# Side-chain swaps in a minibinder against peptidase C26

The surface of bacterial peptidase C26 considered here is made mostly of loops and a few strands, with hydrophobic side chains scattered among polar and charged ones. A 72-residue minibinder was modelled against it.

Target sequence: MTPIIGISTNLHTVDKGKFLGMERIYVNKDYIDAVVKAGGIPLLLPPVADRASIVRYAEVCDGFILSGGGDINPILYGDFPHPCLEEFHTGLDRAQWALTEEILRTDKPLLAICRGIQLLNVVLGGTLWQDITAIGHPVMLHSQYSPREDIFHPVSIEKDSILGRLWGEQLEVNSFHHQCLNHLGRHLKITATAPDGVIEAVEMPDHTFVVGIQWHPEMLLAGSDKMLPLFQQLIAHCRRE

Starting binder sequence: MEKEKYRITIEFNKKKYPEKYGLDLEIVEIKELPITWKGEKYTWLFYIVAAKDKKSGEIYELLLPIRLEKLN

Predicted structure:
Amino acid sequence: MTPIIGISTNLHTVDKGKFLGMERIYVNKDYIDAVVKAGGIPLLLPPVADRASIVRYAEVCDGFILSGGGDINPILYGDFPHPCLEEFHTGLDRAQWALTEEILRTDKPLLAICRGIQLLNVVLGGTLWQDITAIGHPVMLHSQYSPREDIFHPVSIEKDSILGRLWGEQLEVNSFHHQCLNHLGRHLKITATAPDGVIEAVEMPDHTFVVGIQWHPEMLLAGSDKMLPLFQQLIAHCRRE
Amino acid sequence: MEKEKYRITIEFNKKKYPEKYGLDLEIVEIKELPITWKGEKYTWLFYIVAAKDKKSGEIYELLLPIRLEKLN
């Protein structure tokens, strides 16, 4: 039976035109295209506070993607807002926090992308640098101006990891983030690092398939199939009954 | 007499140094030998440099990522 992949979604408040002020639920199409190309059925999961709905999301879906998005409210990881903090939505953060907790309870496959790796980390007790410029050493740019399918910097990958088995110890990736992981959450191990020390991927060895990635593998599919094996592995782990 | 041609791309972190955007900088010191990464598409070089703002004389420590693409 073809796996159902639940994809977390975001909120957008319309900022001009006829529907100014209207809230819309959305996710970038690249996530949907990635799931379909890998052989799964995409199902969009609206952010809800209702626990019964979250439990049913986890029951209906065979695997999950936590999609990218805006910043996470720093109060949720025990920090005060810094001047570099960009837009966040606390209600969205709390809904997706609860979804993440429920997913982890099930040990169903999870791929957490960009904001998703950051959410995974803080749910597990970790923290974020609210902006990479707060790190005490020189860092490179992690928010490219070039098209989303262009590679932007290399990463070093841990040999004995899910990512290492896919791509070996080096990979070239895109980058669209200004926040990054600081203190690592419980049960996470670092599996990819940028040349400037920025954490680019984590995995949970205690779970069947839980992978967090700071770059956007779904966007890279617009230009090559290099990232397809990652989504295929997500799908493959859904078929384990 | 074989000369290889490369496209060189330099990525500067404007967010780390927003007050330096638009600065006219001169590299005055290469503080470390480059860390070299050989990828599938590019060769990457990462230098730590000291750069001087030509107007103020102020010195900054920067990570300079250089992306090399061999041209045919």

In each trial, a script made one or more swaps in the working design, meaning the best binder up to that point. All structures and outcomes were computed from models of the interface, and none was measured.

## Trial 1: E40→M/K41→A/E61→M

Swapping E40→M/K41→A in a binder loop and E61→M in strand 4 was predicted to be damaging. Three charged side chains became nonpolar, but neither the start nor the variant could be placed reliably on the target, so no contact explained the result.

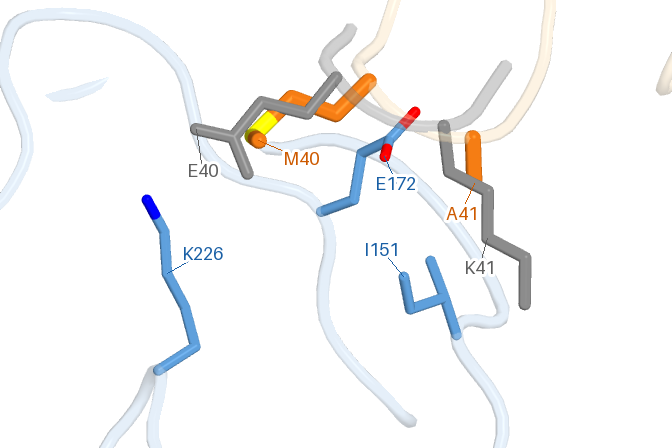
E40→M/K41→A near target I151, E172 and K226, with old side chains in gray, new ones in orange and target residues in blue. These views use one predicted model apiece and draw its polar contacts as dashes; the text goes by what most predictions agree on, which may be fewer bonds.

## Trial 2: E40→V/Y42→M/F46→K

Predicted binding was reduced by E40→V/Y42→M/F46→K. The loop lost an acid and an aromatic ring, while strand 3 traded a ring for a positive charge. The binder's position remained uncertain.

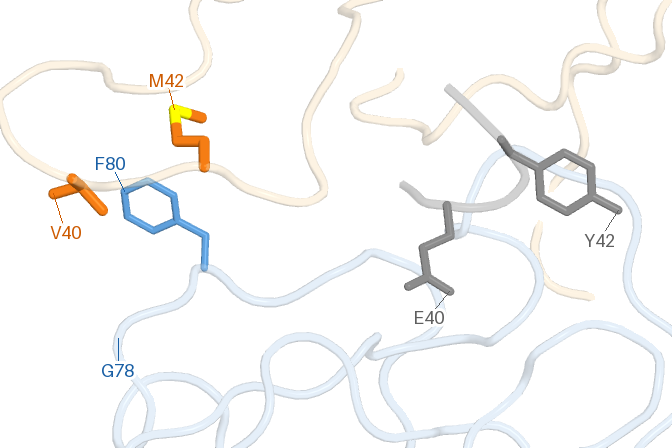
E40→V/Y42→M near target G78 and F80, with the old binder laid onto the new pose.

## Trial 3: K38→R/W44→F/F46→K

The K38→R/W44→F/F46→K variant was expected to be a weaker binder. Strand 2 kept its charge at position 38, whereas strand 3 had one aromatic side chain shrunk and another replaced by lysine. There was no dependable pose to interpret.

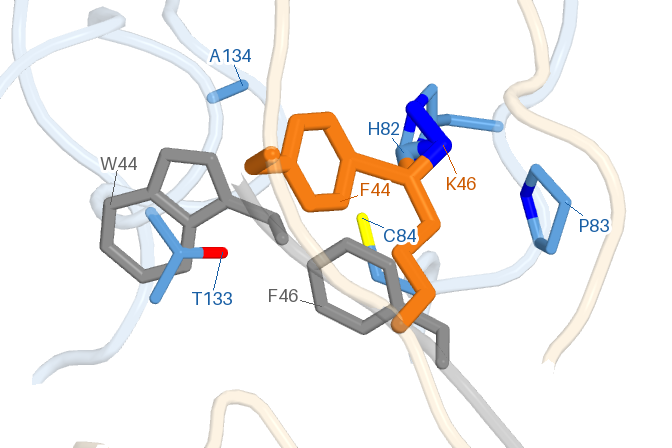
W44→F/F46→K near target H82, P83, C84, T133 and A134, with the old binder superimposed on the new pose.

## Trial 4: F46→Y/E61→R/L63→S

With F46→Y/E61→R/L63→S, the design was predicted to bind more weakly. These swaps added a hydroxyl to strand 3 and, in strand 4, reversed a charge and made a hydrophobic position small and polar. Where the binder sat was still unresolved.

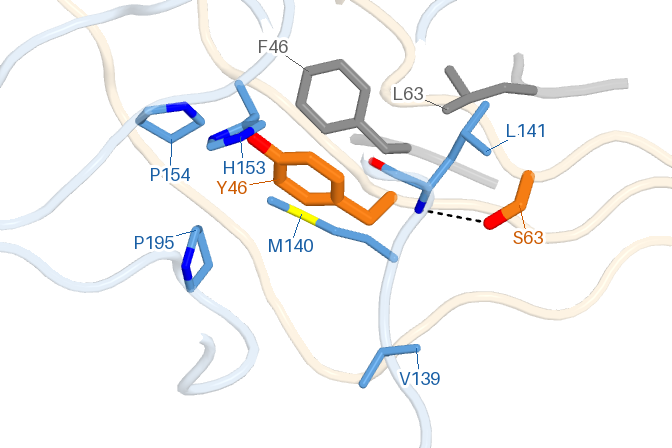
F46→Y/L63→S near target V139, M140, P154 and P195, with the old binder overlaid on the new pose.

## Trial 5: Y42→H/W44→K/F46→Y

Y42→H/W44→K/F46→Y was predicted to be damaging, leaving the start as the working design. Three aromatic positions in the loop and strand 3 became more polar, with no trustworthy contacts to show why that mattered.

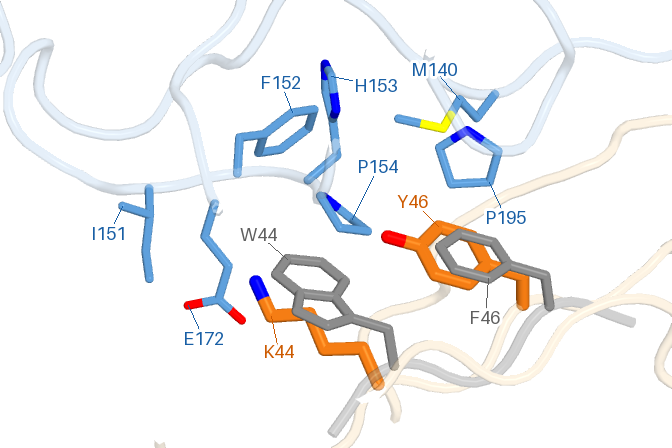
W44→K/F46→Y beside target M140, I151 through P154, E172 and P195.

## Trial 6: F12→Q/K16→F/W37→F

F12→Q/K16→F/W37→F was predicted to be advantageous, and the variant became the working design. The binder now had a credible pose. In strand 2, F37 rested against target P154 and P195, whose nonpolar rings are good partners for an aromatic side chain. In helix 1, Q12 only grazed target M140 and L141, and F16 had no consistent partner. F37 made the clearest contacts, but the swaps came together and none could be credited alone.

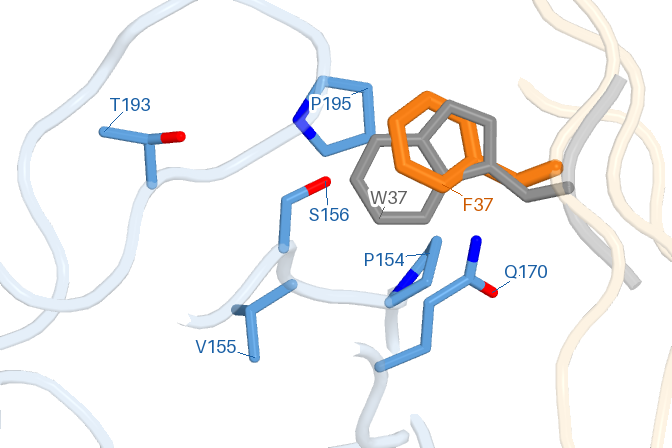
W37→F among target P154, V155, S156, Q170, T193 and P195.

## Trial 7: Q12→M/K38→H/F46→M

The Q12→M/K38→H/F46→M combination reduced predicted binding, and the pose became uncertain again. Binder Q12 and K38 had only brushed the target, whereas F46 had lain against target M140, P154 and P195. A flexible methionine may have filled that hydrophobic patch less well than a flat ring, although this swap was not isolated.

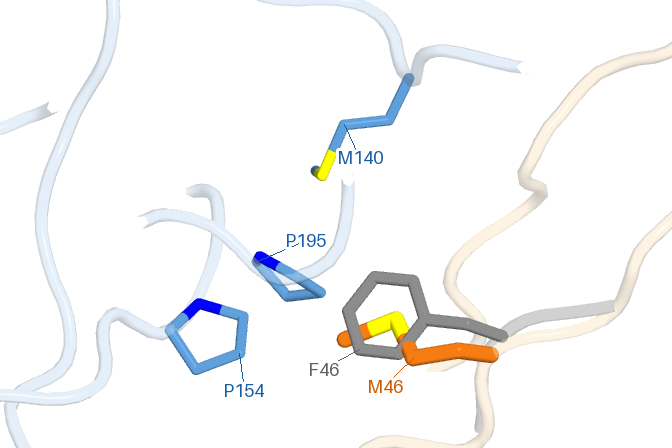
F46→M beside target M140, P154 and P195.

## Trial 8: Y42→W

The single loop swap Y42→W was expected to give a weaker binder. Y42 had leaned on target I151 while its backbone hydrogen-bonded to target E172. With tryptophan there was no reliable placement, suggesting that the larger ring system did not fit this arrangement.

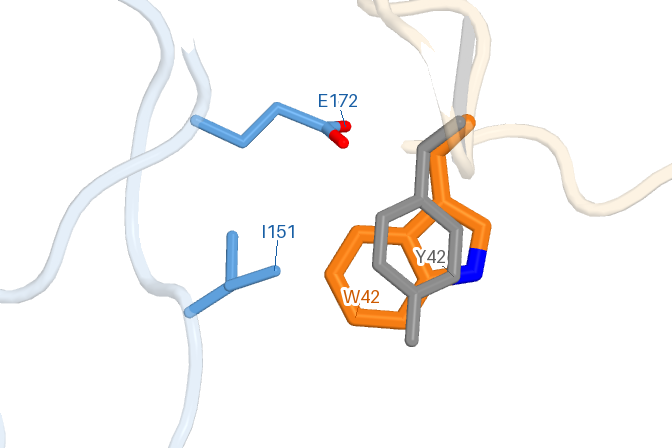
Y42→W next to target I151 and E172.

## Trial 9: N13→Y

The single helix 1 swap N13→Y was expected to give a much stronger binder, and it was carried forward. N13 had made no lasting contact. Y13 packed against target M140 and L141 and hydrogen-bonded to the L141 backbone. Tyrosine probably suited this loop because it offered both a ring for the hydrophobic side chains and a hydroxyl for the main chain.

Nearby, binder Q12 gained packing and a hydrogen bond with target Y145, and binder F16 settled against target S143. Together these gains apparently outweighed the loss of binder E11's packing on target F152 and binder K20's hydrogen bond to target H178.

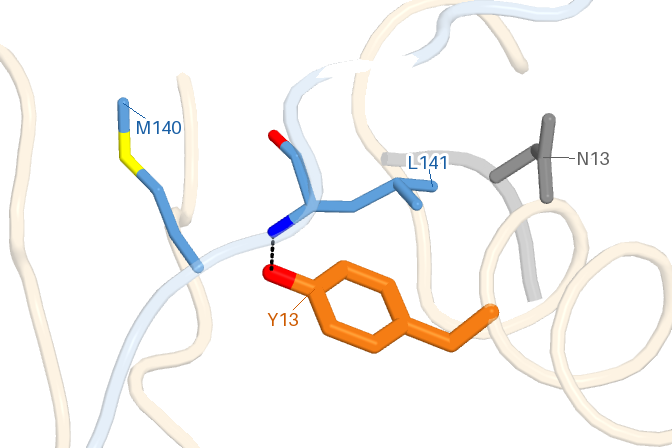
N13→Y beside target M140 and L141, with the old binder laid onto the new pose.

## Trial 10: Y13→G/K15→E/L63→F

Predicted binding was greatly reduced by Y13→G/K15→E/L63→F. Lacking a side chain, G13 kept only a glancing contact with target L141, and E15 lost the packing that K15 had made on target Y145. F63 covered the same target residues as leucine, plus P138, but lost the backbone pairing with target V139.

The pose shifted, and binder Q12 and F16 let go of target Y145 and S143, respectively. Given trial 9, removing the tyrosine was a likely contributor.

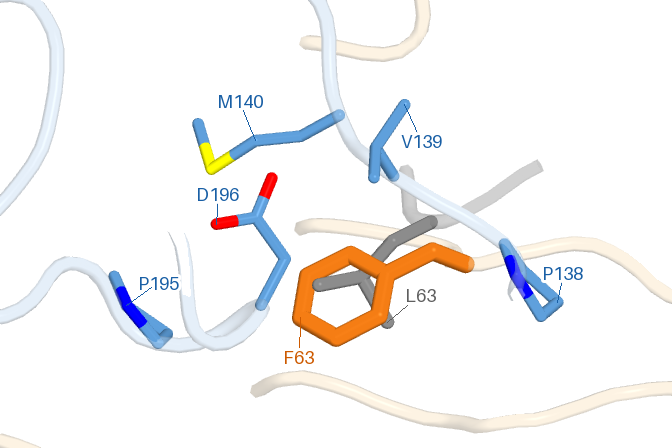
L63→F among target P138, V139, M140, P195 and D196.

## Trial 11: K5→Q/K20→R/I35→M

The K5→Q/K20→R/I35→M variant was predicted to bind more tightly and became the working design. In helix 1, K20 had already formed a salt bridge with target E86 and a hydrogen bond to the backbone of target C84. R20 kept both, adding a salt bridge with target D131 and a hydrogen bond to target H178. Arginine's broad guanidinium group can serve several partners at once, which plausibly suited this acidic patch.

Q5, in the same helix, stayed off the target, and M35 in strand 2 just reached target P195. Elsewhere, binder F16 gained a backbone hydrogen bond to target Y145 as binder Q12 lost its bond there, and binder L63 and P65 added packing on target P138 and M140. The contacts pointed toward R20 without proving it responsible.

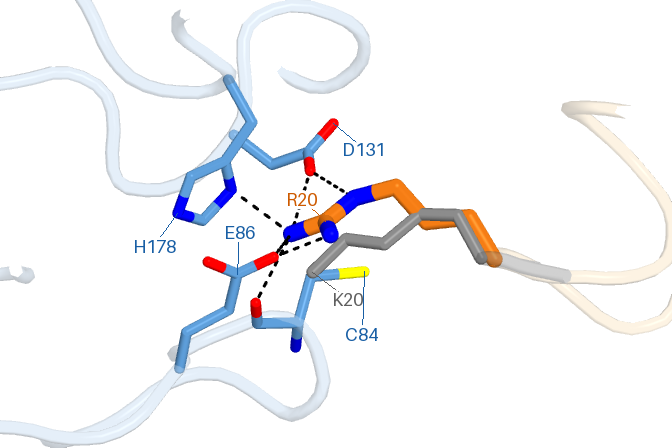
K20→R among target C84, E86, D131 and H178.

## Trial 12: K38→E

K38→E left predicted binding essentially unchanged and was not kept. The strand 2 backbone's hydrogen bond to target Q170 faded to a light touch. Neither that bond nor the positive charge seemed important.

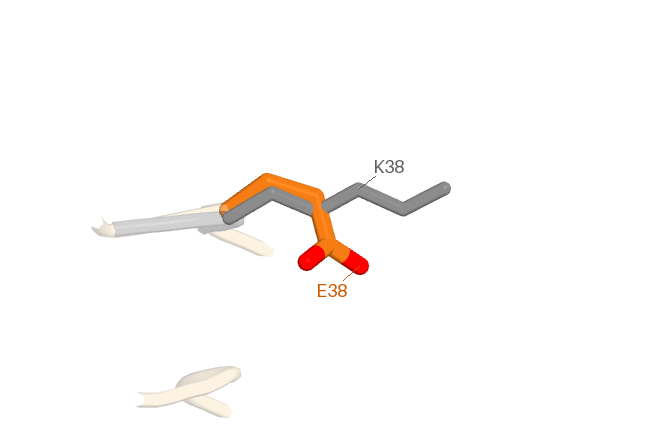
K38→E, with no target residue close enough to be drawn.

## Trial 13: F16→L

In helix 1, F16→L was predicted to be severely damaging. Leucine still touched target L141, S143 and Y145, but its backbone no longer hydrogen-bonded to Y145. One turn along, binder R20 lost its bond to target C84, its packing on E86 and its salt bridge with D131. Closer packing of binder M35 on target P195 did not compensate. The larger, flat ring may have held the helix where its neighbors could reach their partners.

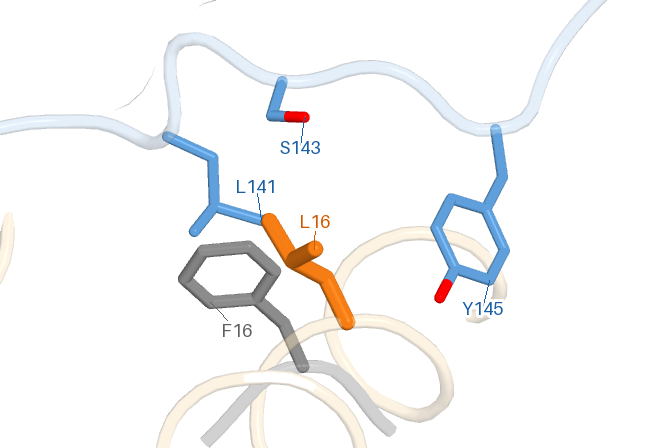
F16→L against target L141, S143 and Y145.

## Trial 14: K38→E/E61→F/I66→V

A weaker binder was expected from K38→E/E61→F/I66→V. E38 again lost the bond to target Q170, which had been tolerated in trial 12. In strand 4, F61 lay against target P138 just as glutamate had, and position 66 stayed out of contact. These contacts did not explain the decline.

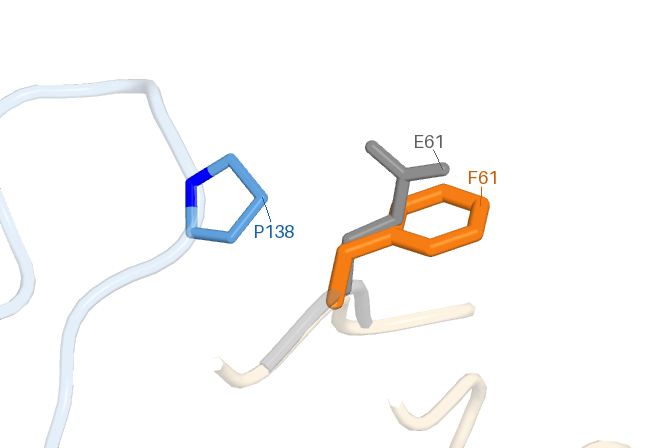
E61→F beside target P138.

## Trial 15: K38→E/T43→I/E61→F

With K38→E/T43→I/E61→F, predicted binding was reduced. Binder E38 and F61 behaved as before, and position 43 in strand 3 engaged the target in neither form. Suspicion fell on E61→F, perhaps in combination with K38→E, but it was never tested alone.

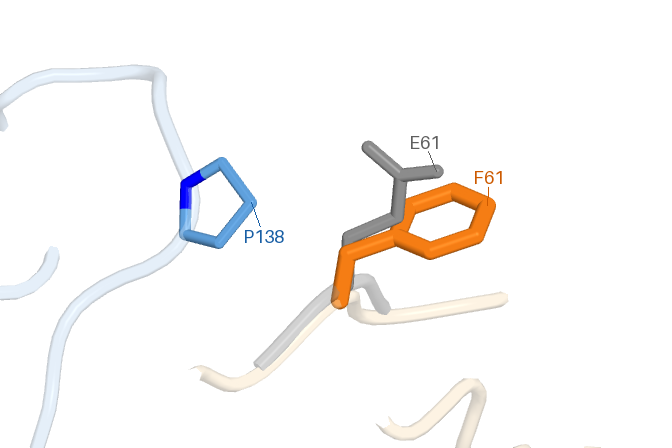
E61→F in this variant, with target P138.

## Trial 16: R20→L/K38→T/G39→T

The R20→L/K38→T/G39→T variant was predicted to bind far more weakly. Leucine's side chain cannot form salt bridges or hydrogen bonds, and L20 lost contact with target C84, E86, D131 and H178. Binder Y21 also lost its packing on target C84 and its bond to D131, while binder F16 and T38 lacked the backbone bonds to target Y145 and Q170.

In the binder loop, T39 gained a hydrogen bond to target E172, and helix residue Y17 picked up target I132, T133 and M140. These additions apparently could not replace the polar network around R20.

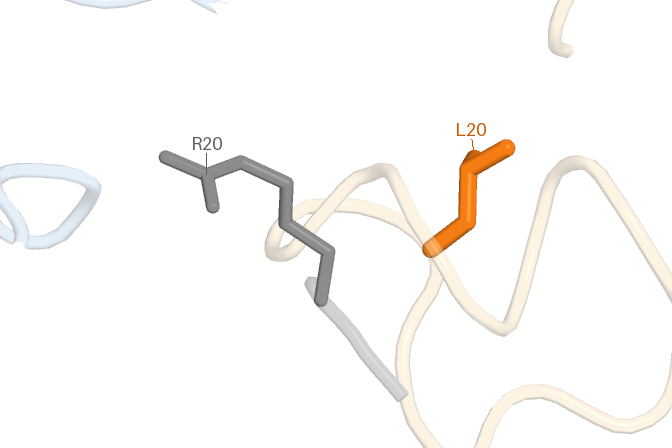
R20→L, with the old binder laid onto the new pose and no target residue near enough to draw.

## Trial 17: Y13→F/K15→I/K41→H

Y13→F/K15→I/K41→H was predicted to be damaging. F13 lost both the hydrogen bond and the packing of tyrosine. I15 touched target L141 as well as Y145, and H41 preserved the loop's backbone bond to target E172.

Binder Q12 moved from target Y145 to L141, and binder F16 gained target T133 and V139 while losing S143 and its bond to Y145. The Y13 hydroxyl may therefore have helped position the helix, though I15 could also have driven the rearrangement.

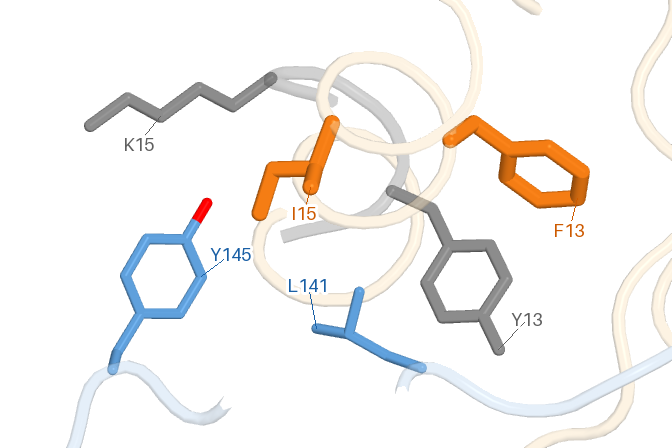
Y13→F/K15→I near target L141 and Y145, with the old binder superimposed on the new pose.

## Trial 18: L63→I

L63→I was predicted to be tolerated, and with no clear gain the working design kept leucine. Isoleucine retained the packing on target P138, V139, M140 and D196, along with the backbone pairing between strand 4 and target V139. Either aliphatic shape seemed to fit.

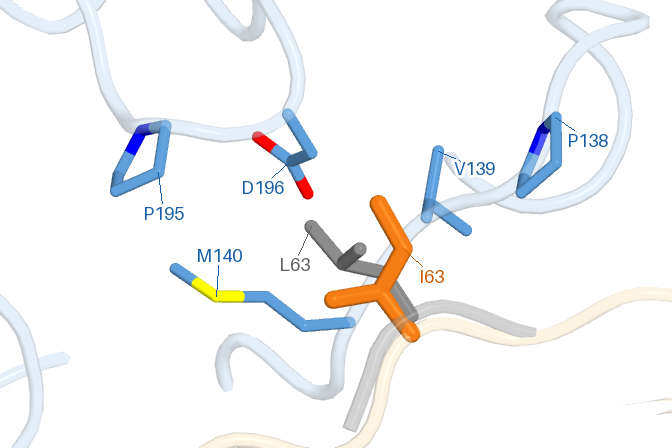
L63→I among target P138, V139, M140, P195 and D196.

## The resulting design

The best design overall came from trial 11. It carried K5→Q/F12→Q/N13→Y/K16→F/K20→R/I35→M/W37→F, had a confidently modelled interface and was predicted to bind far more tightly than the start.

Final binder sequence: MEKEQYRITIEQYKKFYPERYGLDLEIVEIKELPMTFKGEKYTWLFYIVAAKDKKSGEIYELLLPIRLEKLN

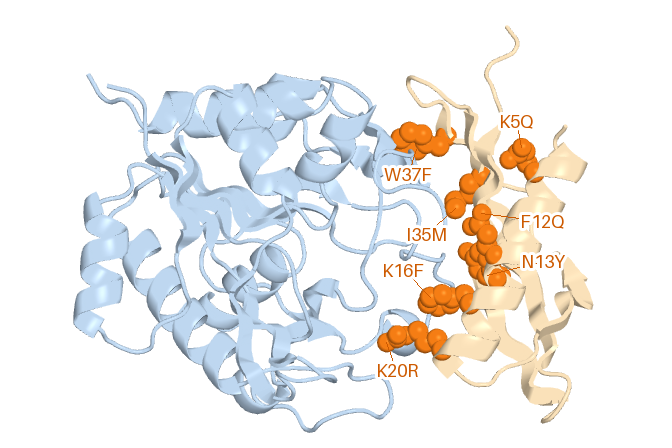
The final complex, with the target in pale blue, the binder in pale orange and side chains that differ from the start as orange spheres.

## What this target wants from a binder

On the binder's helix, the predictions favored tyrosine at 13 to pack on target M140 and L141 and bond to the backbone there, and phenylalanine at 16 to lie across target L141, S143 and Y145. Single swaps supported both choices. Arginine at 20, bridging target E86 and D131, was favored on the evidence of combined swaps.

On the binder's strands, the preferred model placed aromatic F37, W44 and F46 around target P154, and leucine or isoleucine at 63 beside target V139. Binder loop residues 40 to 42 met target E172 through their backbone, with Y42 resting on target I151. Binder position 38 accepted either charge.

The predictions argued against leucine at binder position 16 and tryptophan at 42. Less directly, they disfavored removing the ring or hydroxyl at 13, making 20 nonpolar, losing the ring at 46 or putting phenylalanine at 61.